Q: The target is the phosphocarrier protein HPr from Adhaeretor mobilis.

Target sequence: MNEPVQRTVVVTNPQGIHLRPAEQIARLAEQFESEITISHETFSVDAKSIIHVMTLAAREGVKLTLSARGPDAQEAVDALVQLVESDFVDDKSKTESMKQ

Starting minibinder: SVAEALRRLAEFLDFLRDQVESYEGFSPEMKAALVEAIDAMLGGELPAPDALAPAEQDGDADPETIRLARRFFRELRDVYREVYRRNGLRPRVQ

A: All structures and binding outcomes here are computed predictions, with no experiment behind them.

Q: The first mutation is E75V. Binder Glu75 hydrogen-bonds to target Ser49 and the backbone of Ile50 and Ile51. Is my colleague right that this design binds more poorly than the reference, our starting binder?

A: Yes, predicted binding is weaker. The binder adopts a different pose, with Val75 against target Met54, probably because valine's side chain cannot make those hydrogen bonds.

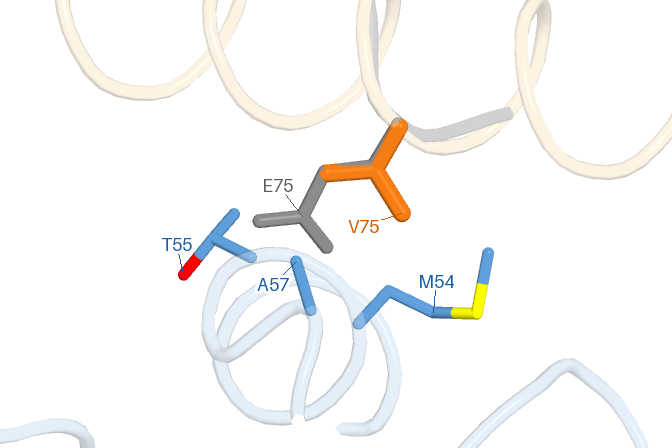
E75V, with the old binder overlaid on the new pose: old side chain gray, new orange, and target Met54, Thr55 and Ala57 blue. These views use one predicted model apiece and draw its polar contacts as dashes; some don't hold up in repeat predictions, and the text doesn't count them.

Q: Binder Phe15 touches target Met54, and Tyr23 meets target Leu19 and Arg20. What do F15W and Y23N together do to affinity?

A: They sharply reduce predicted affinity. Trp15 reaches target His18 and Met54, but Asn23 only grazes the surface, losing a hydrogen bond to Arg20. Binder Phe12 and Leu68 also lose contacts, suggesting a poorer overall fit.

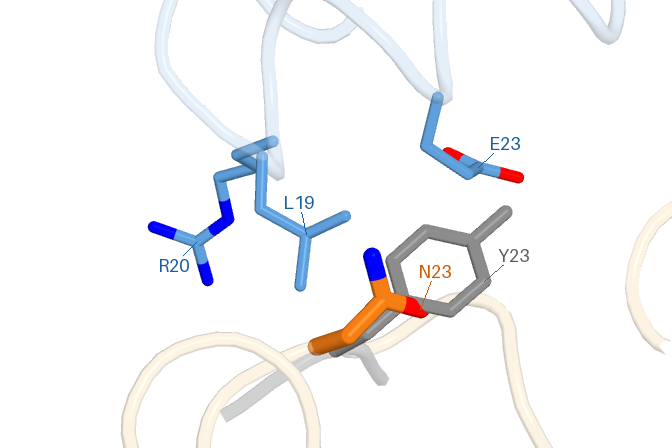
Y23N near target Leu19, Arg20 and Glu23, with the old binder overlaid on the new pose.

Q: Rank F12Y plus L76E against the reference. Binder Phe12, in helix 1, covers target Ile51, Met54 and Thr55; Leu76, in helix 4, also touches Ile51.

A: The reference is predicted to bind far more strongly. The variant has no reliable pose; a hydroxyl and a charge may suit this largely hydrophobic patch poorly.

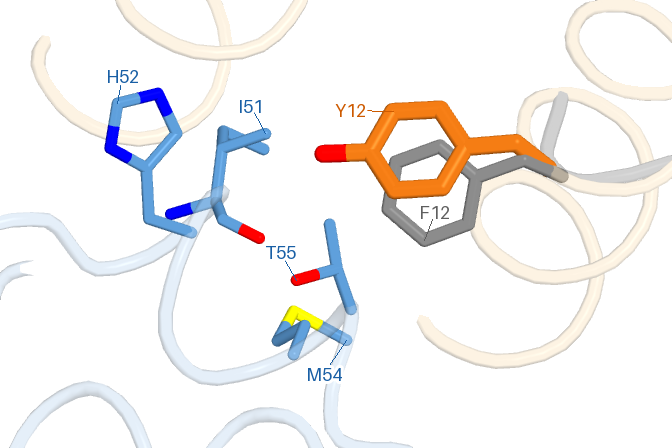
F12Y overlaid on the earlier pose, with target Ile51, His52, Met54 and Thr55.

Q: L16D and L68V replace leucines touching target Met54 and Glu23, respectively. Does this design bind more poorly, as my colleague thinks?

A: Yes, far more poorly in the prediction, which cannot place the binder confidently. Aspartate beside nonpolar Met54 could be costly, though this pair does not separate the mutations.

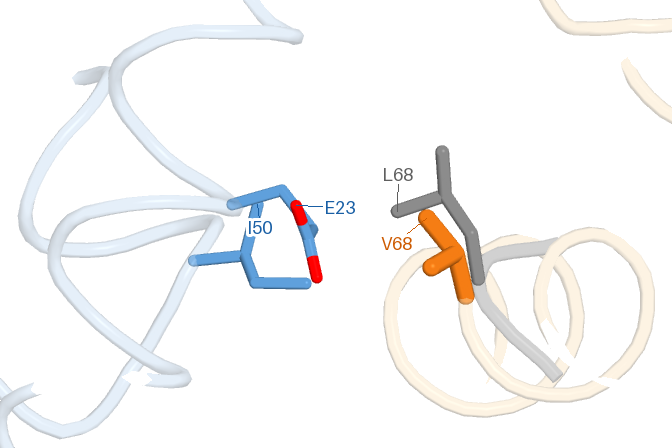
L68V with target Glu23 and Ile50.

Q: What does E75D with L76K do to affinity? Both original residues contact target Ile51, with Glu75 also bonding to Ser49 and Ile50.

A: Computed affinity falls steeply, and no dependable pose emerges. A shorter acid might strain the hydrogen bonds, while lysine brings charge to a hydrophobic contact.

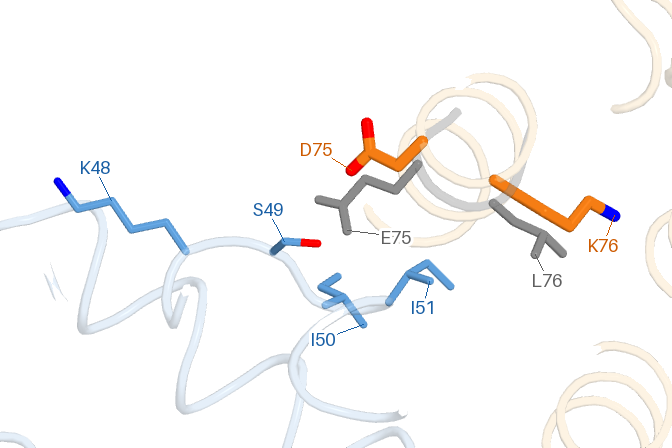
E75D and L76K overlaid on the earlier pose, with target Lys48, Ser49, Ile50 and Ile51.

Q: F12N and L68Y change the residues lying on the target's Ile51 patch and Glu23. Which binds more strongly, this design or the reference?

A: The reference, by a wide predicted margin. The variant's placement is uncertain, but losing Phe12's broad nonpolar face or adding bulk at binder position 68 could matter.

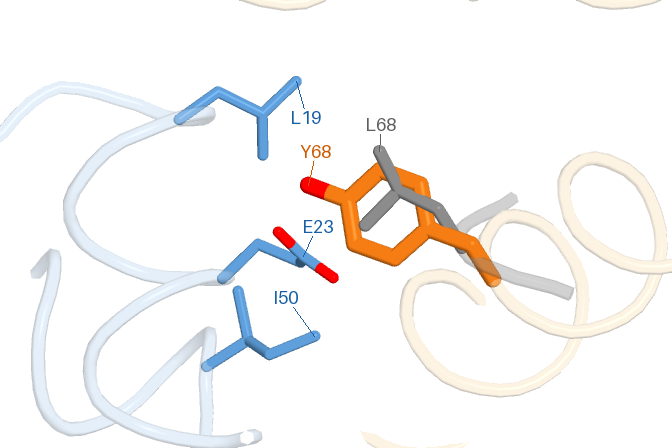
L68Y with target Leu19, Glu23 and Ile50.

Q: F12H and E75D alter the ring on that patch and the acid bonded to target Ser49 through Ile51. Is my colleague right to expect weaker binding?

A: Yes, modelled binding weakens. His12 just brushes target Thr55, although binder Leu16 gains contact with Ile51. Asp75 keeps the bonds to target Ser49 and Ile50 but loses the one to Ile51. Either mutation could contribute.

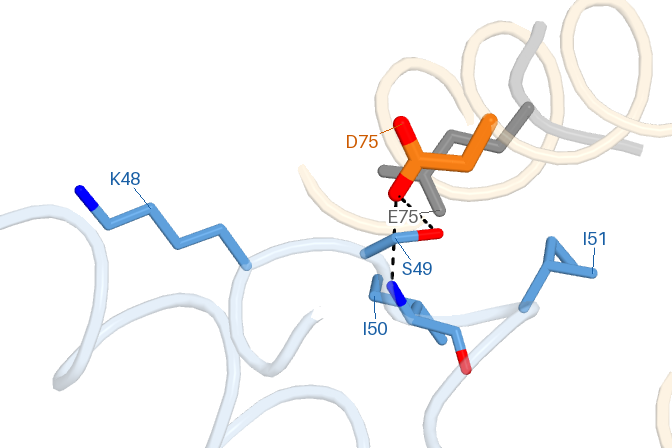
E75D with target Lys48, Ser49, Ile50 and Ile51.

Q: What happens to affinity when E75L alone replaces that hydrogen-bonding glutamate?

A: It is predicted to drop greatly. No trustworthy pose results, consistent with the target's backbone needing a polar partner here.

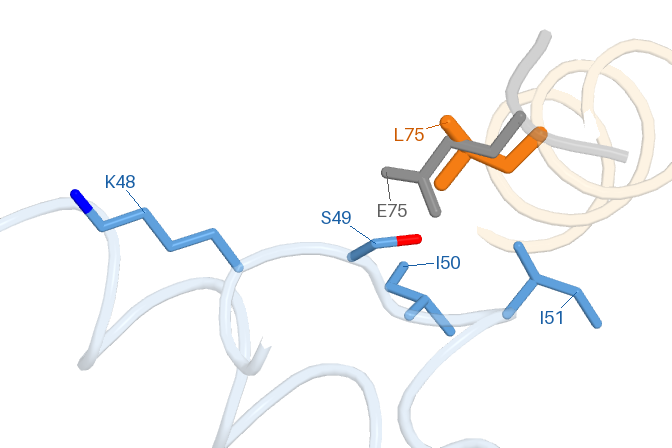
E75L with target Lys48, Ser49, Ile50 and Ile51.

Q: Rank Q19W plus F72M against the reference. Binder Gln19 bonds to target Leu19's backbone and touches Met54; binder Phe72 rests on Leu19 and Ile51.

A: Predicted binding strongly favors the reference. Met72 keeps both partners, and Trp19 lies against target His18 and Leu19, but the backbone bond disappears, as does binder Tyr23's packing against Arg20. Those losses may explain the result.

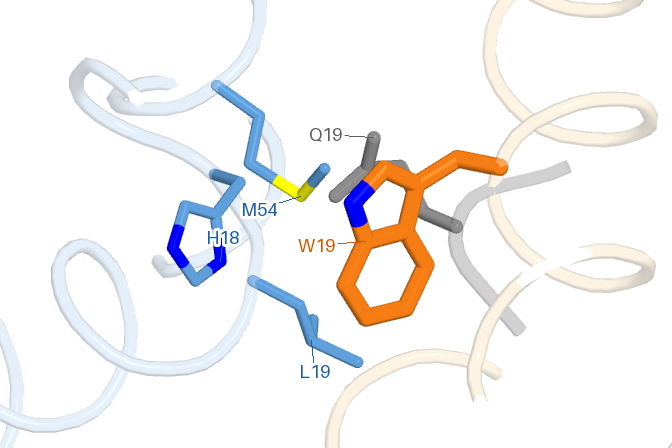
Q19W with target His18, Leu19 and Met54.

Q: F15Y and L76R replace residues touching target Met54 and Ile51. Is this a poorer binder, as my colleague suspects?

A: Yes, it is predicted to be much poorer, with no clear pose. Charge beside Ile51 is a plausible cause, though every charged replacement of Leu76 so far comes with a second mutation.

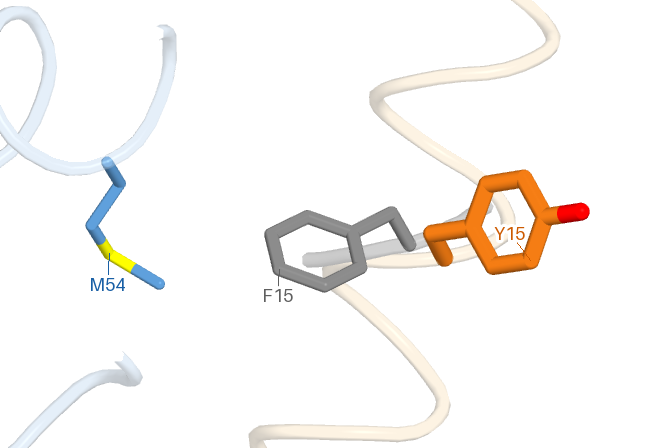
F15Y overlaid on the earlier pose, with target Met54.

Q: What do R71K and V79Y do to affinity? Binder Arg71 forms a salt bridge with target Glu30, bonds to Lys48's backbone and touches Ile50; binder Val79 touches Ile51.

A: They raise predicted affinity, and this design becomes the reference. Lys71 keeps the salt bridge, backbone bond and Ile50 contact, while Tyr79 spans target Ile51 and Thr55. The ring's wider coverage may help, but neither mutation can be credited alone.

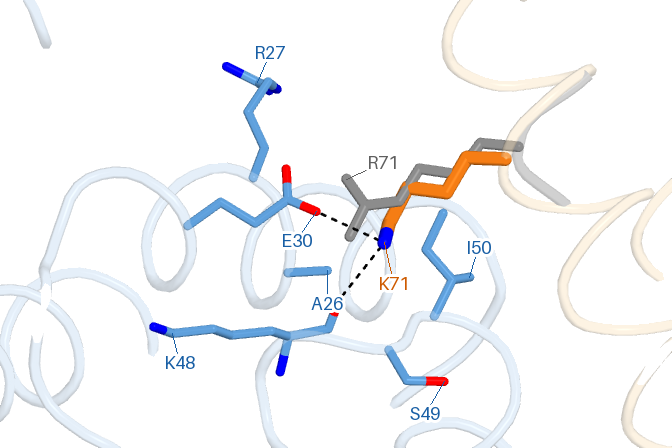
R71K with target Ala26, Arg27, Glu30, Lys48, Ser49 and Ile50.

Q: In this new reference, binder Glu75 retains its hydrogen bonds. My colleague thinks E75M weakens binding. Does it?

A: Yes, the computed loss is large. Met75 lies against target Ser49, Ile50 and Ile51 without hydrogen bonding, and binder Lys71 loses its backbone bond. Packing apparently cannot replace the polar contacts.

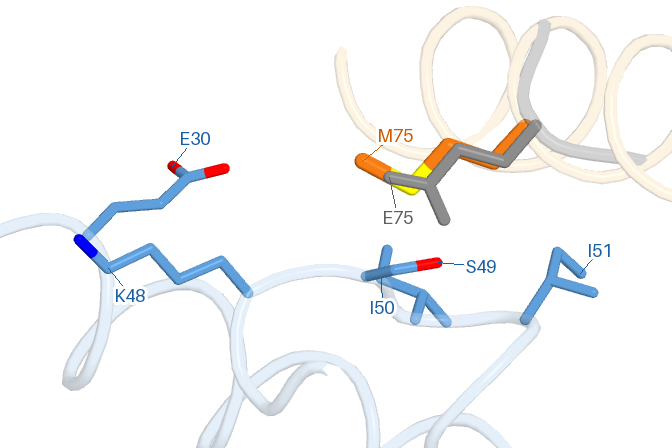
E75M with target Glu30, Lys48, Ser49, Ile50 and Ile51.

Q: And what does E75D alone do to affinity, shortening the acid that reaches target Ser49, Ile50 and Ile51?

A: It lowers predicted affinity. Asp75 still bonds to Ile50's backbone but merely touches Ser49 and Ile51, suggesting that reach matters as well as charge.

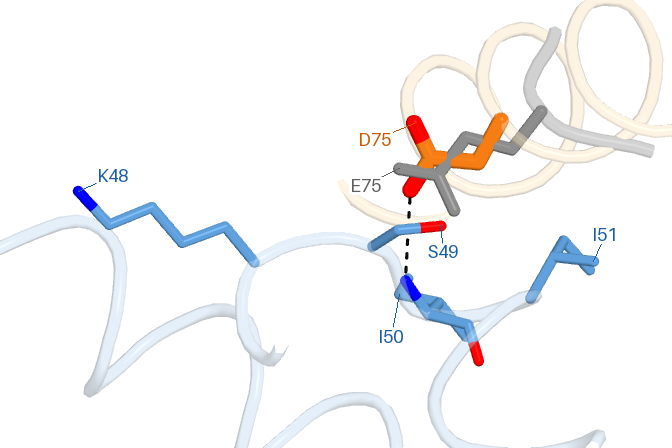
E75D with target Lys48, Ser49, Ile50 and Ile51.

Q: L68V alone trims the leucine resting on target Glu23. Which binds more strongly, variant or reference?

A: The variant is predicted to, and becomes the reference. Val68 still touches Glu23, which binder Glu64 now approaches despite their like charges, so the contacts do not explain the gain. This points to L16D as the earlier pair's problem, although the background differs.

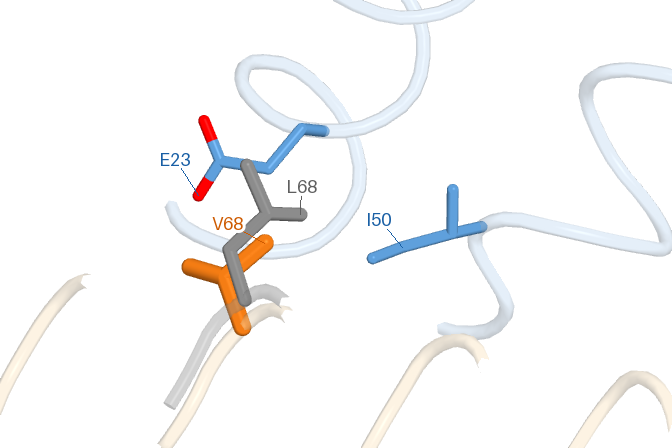
L68V with target Glu23 and Ile50.

Q: K71V replaces the lysine contacting target Glu30, Lys48 and Ile50. Is binding poorer, as my colleague supposes?

A: Yes, predicted binding is far poorer. Val71 hardly reaches Ile50. Losing the salt bridge and backbone bond probably outweighs a new contact between binder Tyr79 and target His52.

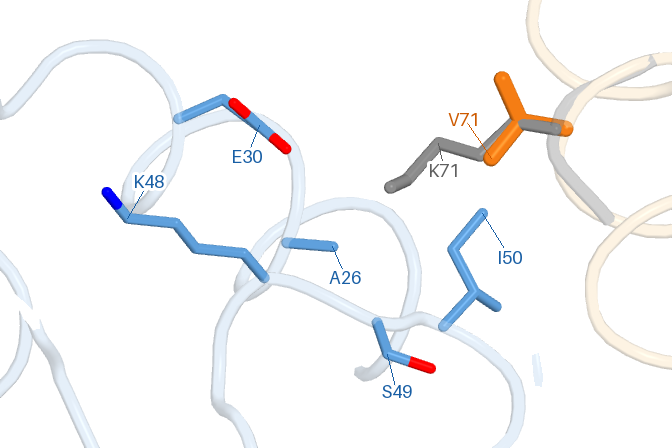
K71V with target Ala26, Glu30, Lys48, Ser49 and Ile50.

Q: Binder Tyr79 covers target Ile51 and Thr55. What does Y79F do to affinity?

A: Predicted affinity stays about the same, and the reference keeps tyrosine. Phe79 makes the same contacts, so the hydroxyl seems dispensable.

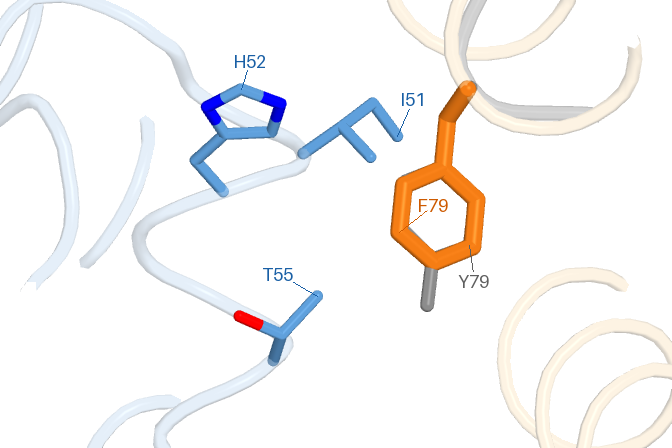
Y79F with target Ile51, His52 and Thr55.

Q: Rank Q19T plus K71L against the reference. The original residues bond to the target's backbone at Leu19 and Lys48, and the lysine also pairs with Glu30.

A: The reference is expected to bind much more strongly. Thr19 only skims target His18, Leu19 and Met54, and Leu71 keeps just Ile50. The lost polar contacts probably dominate, even though binder Glu64 gains a salt bridge with target Arg27 and binder Tyr79 reaches His52.

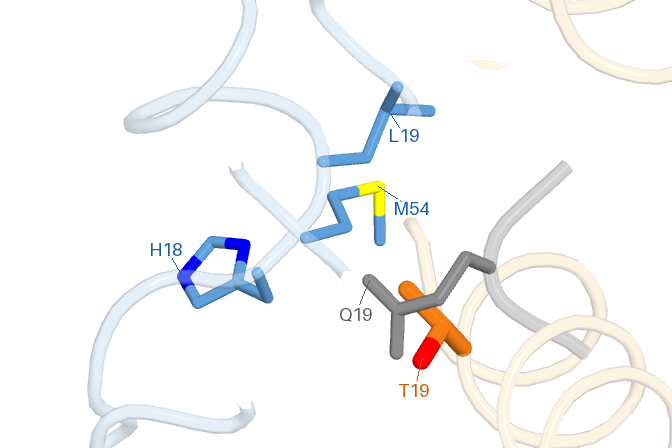
Q19T with target His18, Leu19 and Met54.

Q: Which design is best overall?

A: The one carrying L68V, R71K and V79Y. Its interface is confidently modelled, and its predicted binding is far better than the starting binder's.

Final sequence: SVAEALRRLAEFLDFLRDQVESYEGFSPEMKAALVEAIDAMLGGELPAPDALAPAEQDGDADPETIRVARKFFRELRDYYREVYRRNGLRPRVQ

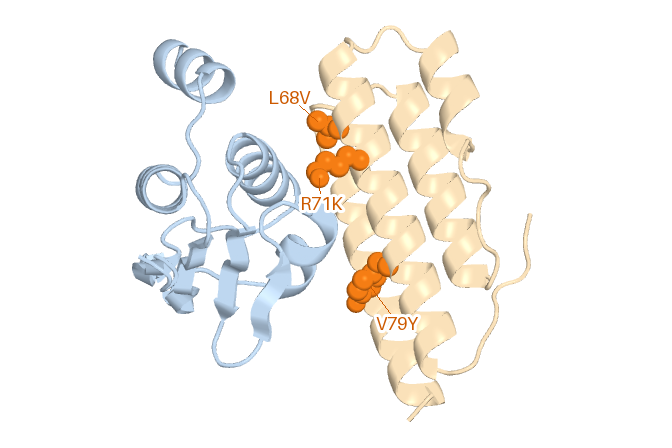
The final complex, with the target pale blue, the binder pale orange and side chains that differ from the start as orange spheres.

Q: What does this target want from a binder?

A: The predictions favor hydrophobic coverage held by well-placed polar contacts. The clearest preference is glutamate at binder position 75, long enough to bond to target Ser49 and the backbone of both Ile50 and Ile51. Position 71 favors a long, positive side chain, such as lysine, reaching target Glu30 and Lys48's backbone. Binder Gln19 adds another backbone bond, though its support comes only from paired mutations.

Around these, binder Phe12, Phe15, Leu16, Phe72 and Leu76 cover target Ile51 and Met54, while binder Tyr23 and Phe26 cover target Leu19. Tyrosine or phenylalanine serves at binder position 79, and valine is preferred to leucine at 68. The predictions argue against shortening Glu75, making 71 or 75 nonpolar and, less certainly, putting polar or charged groups into the binder's hydrophobic face at 12, 16 or 76.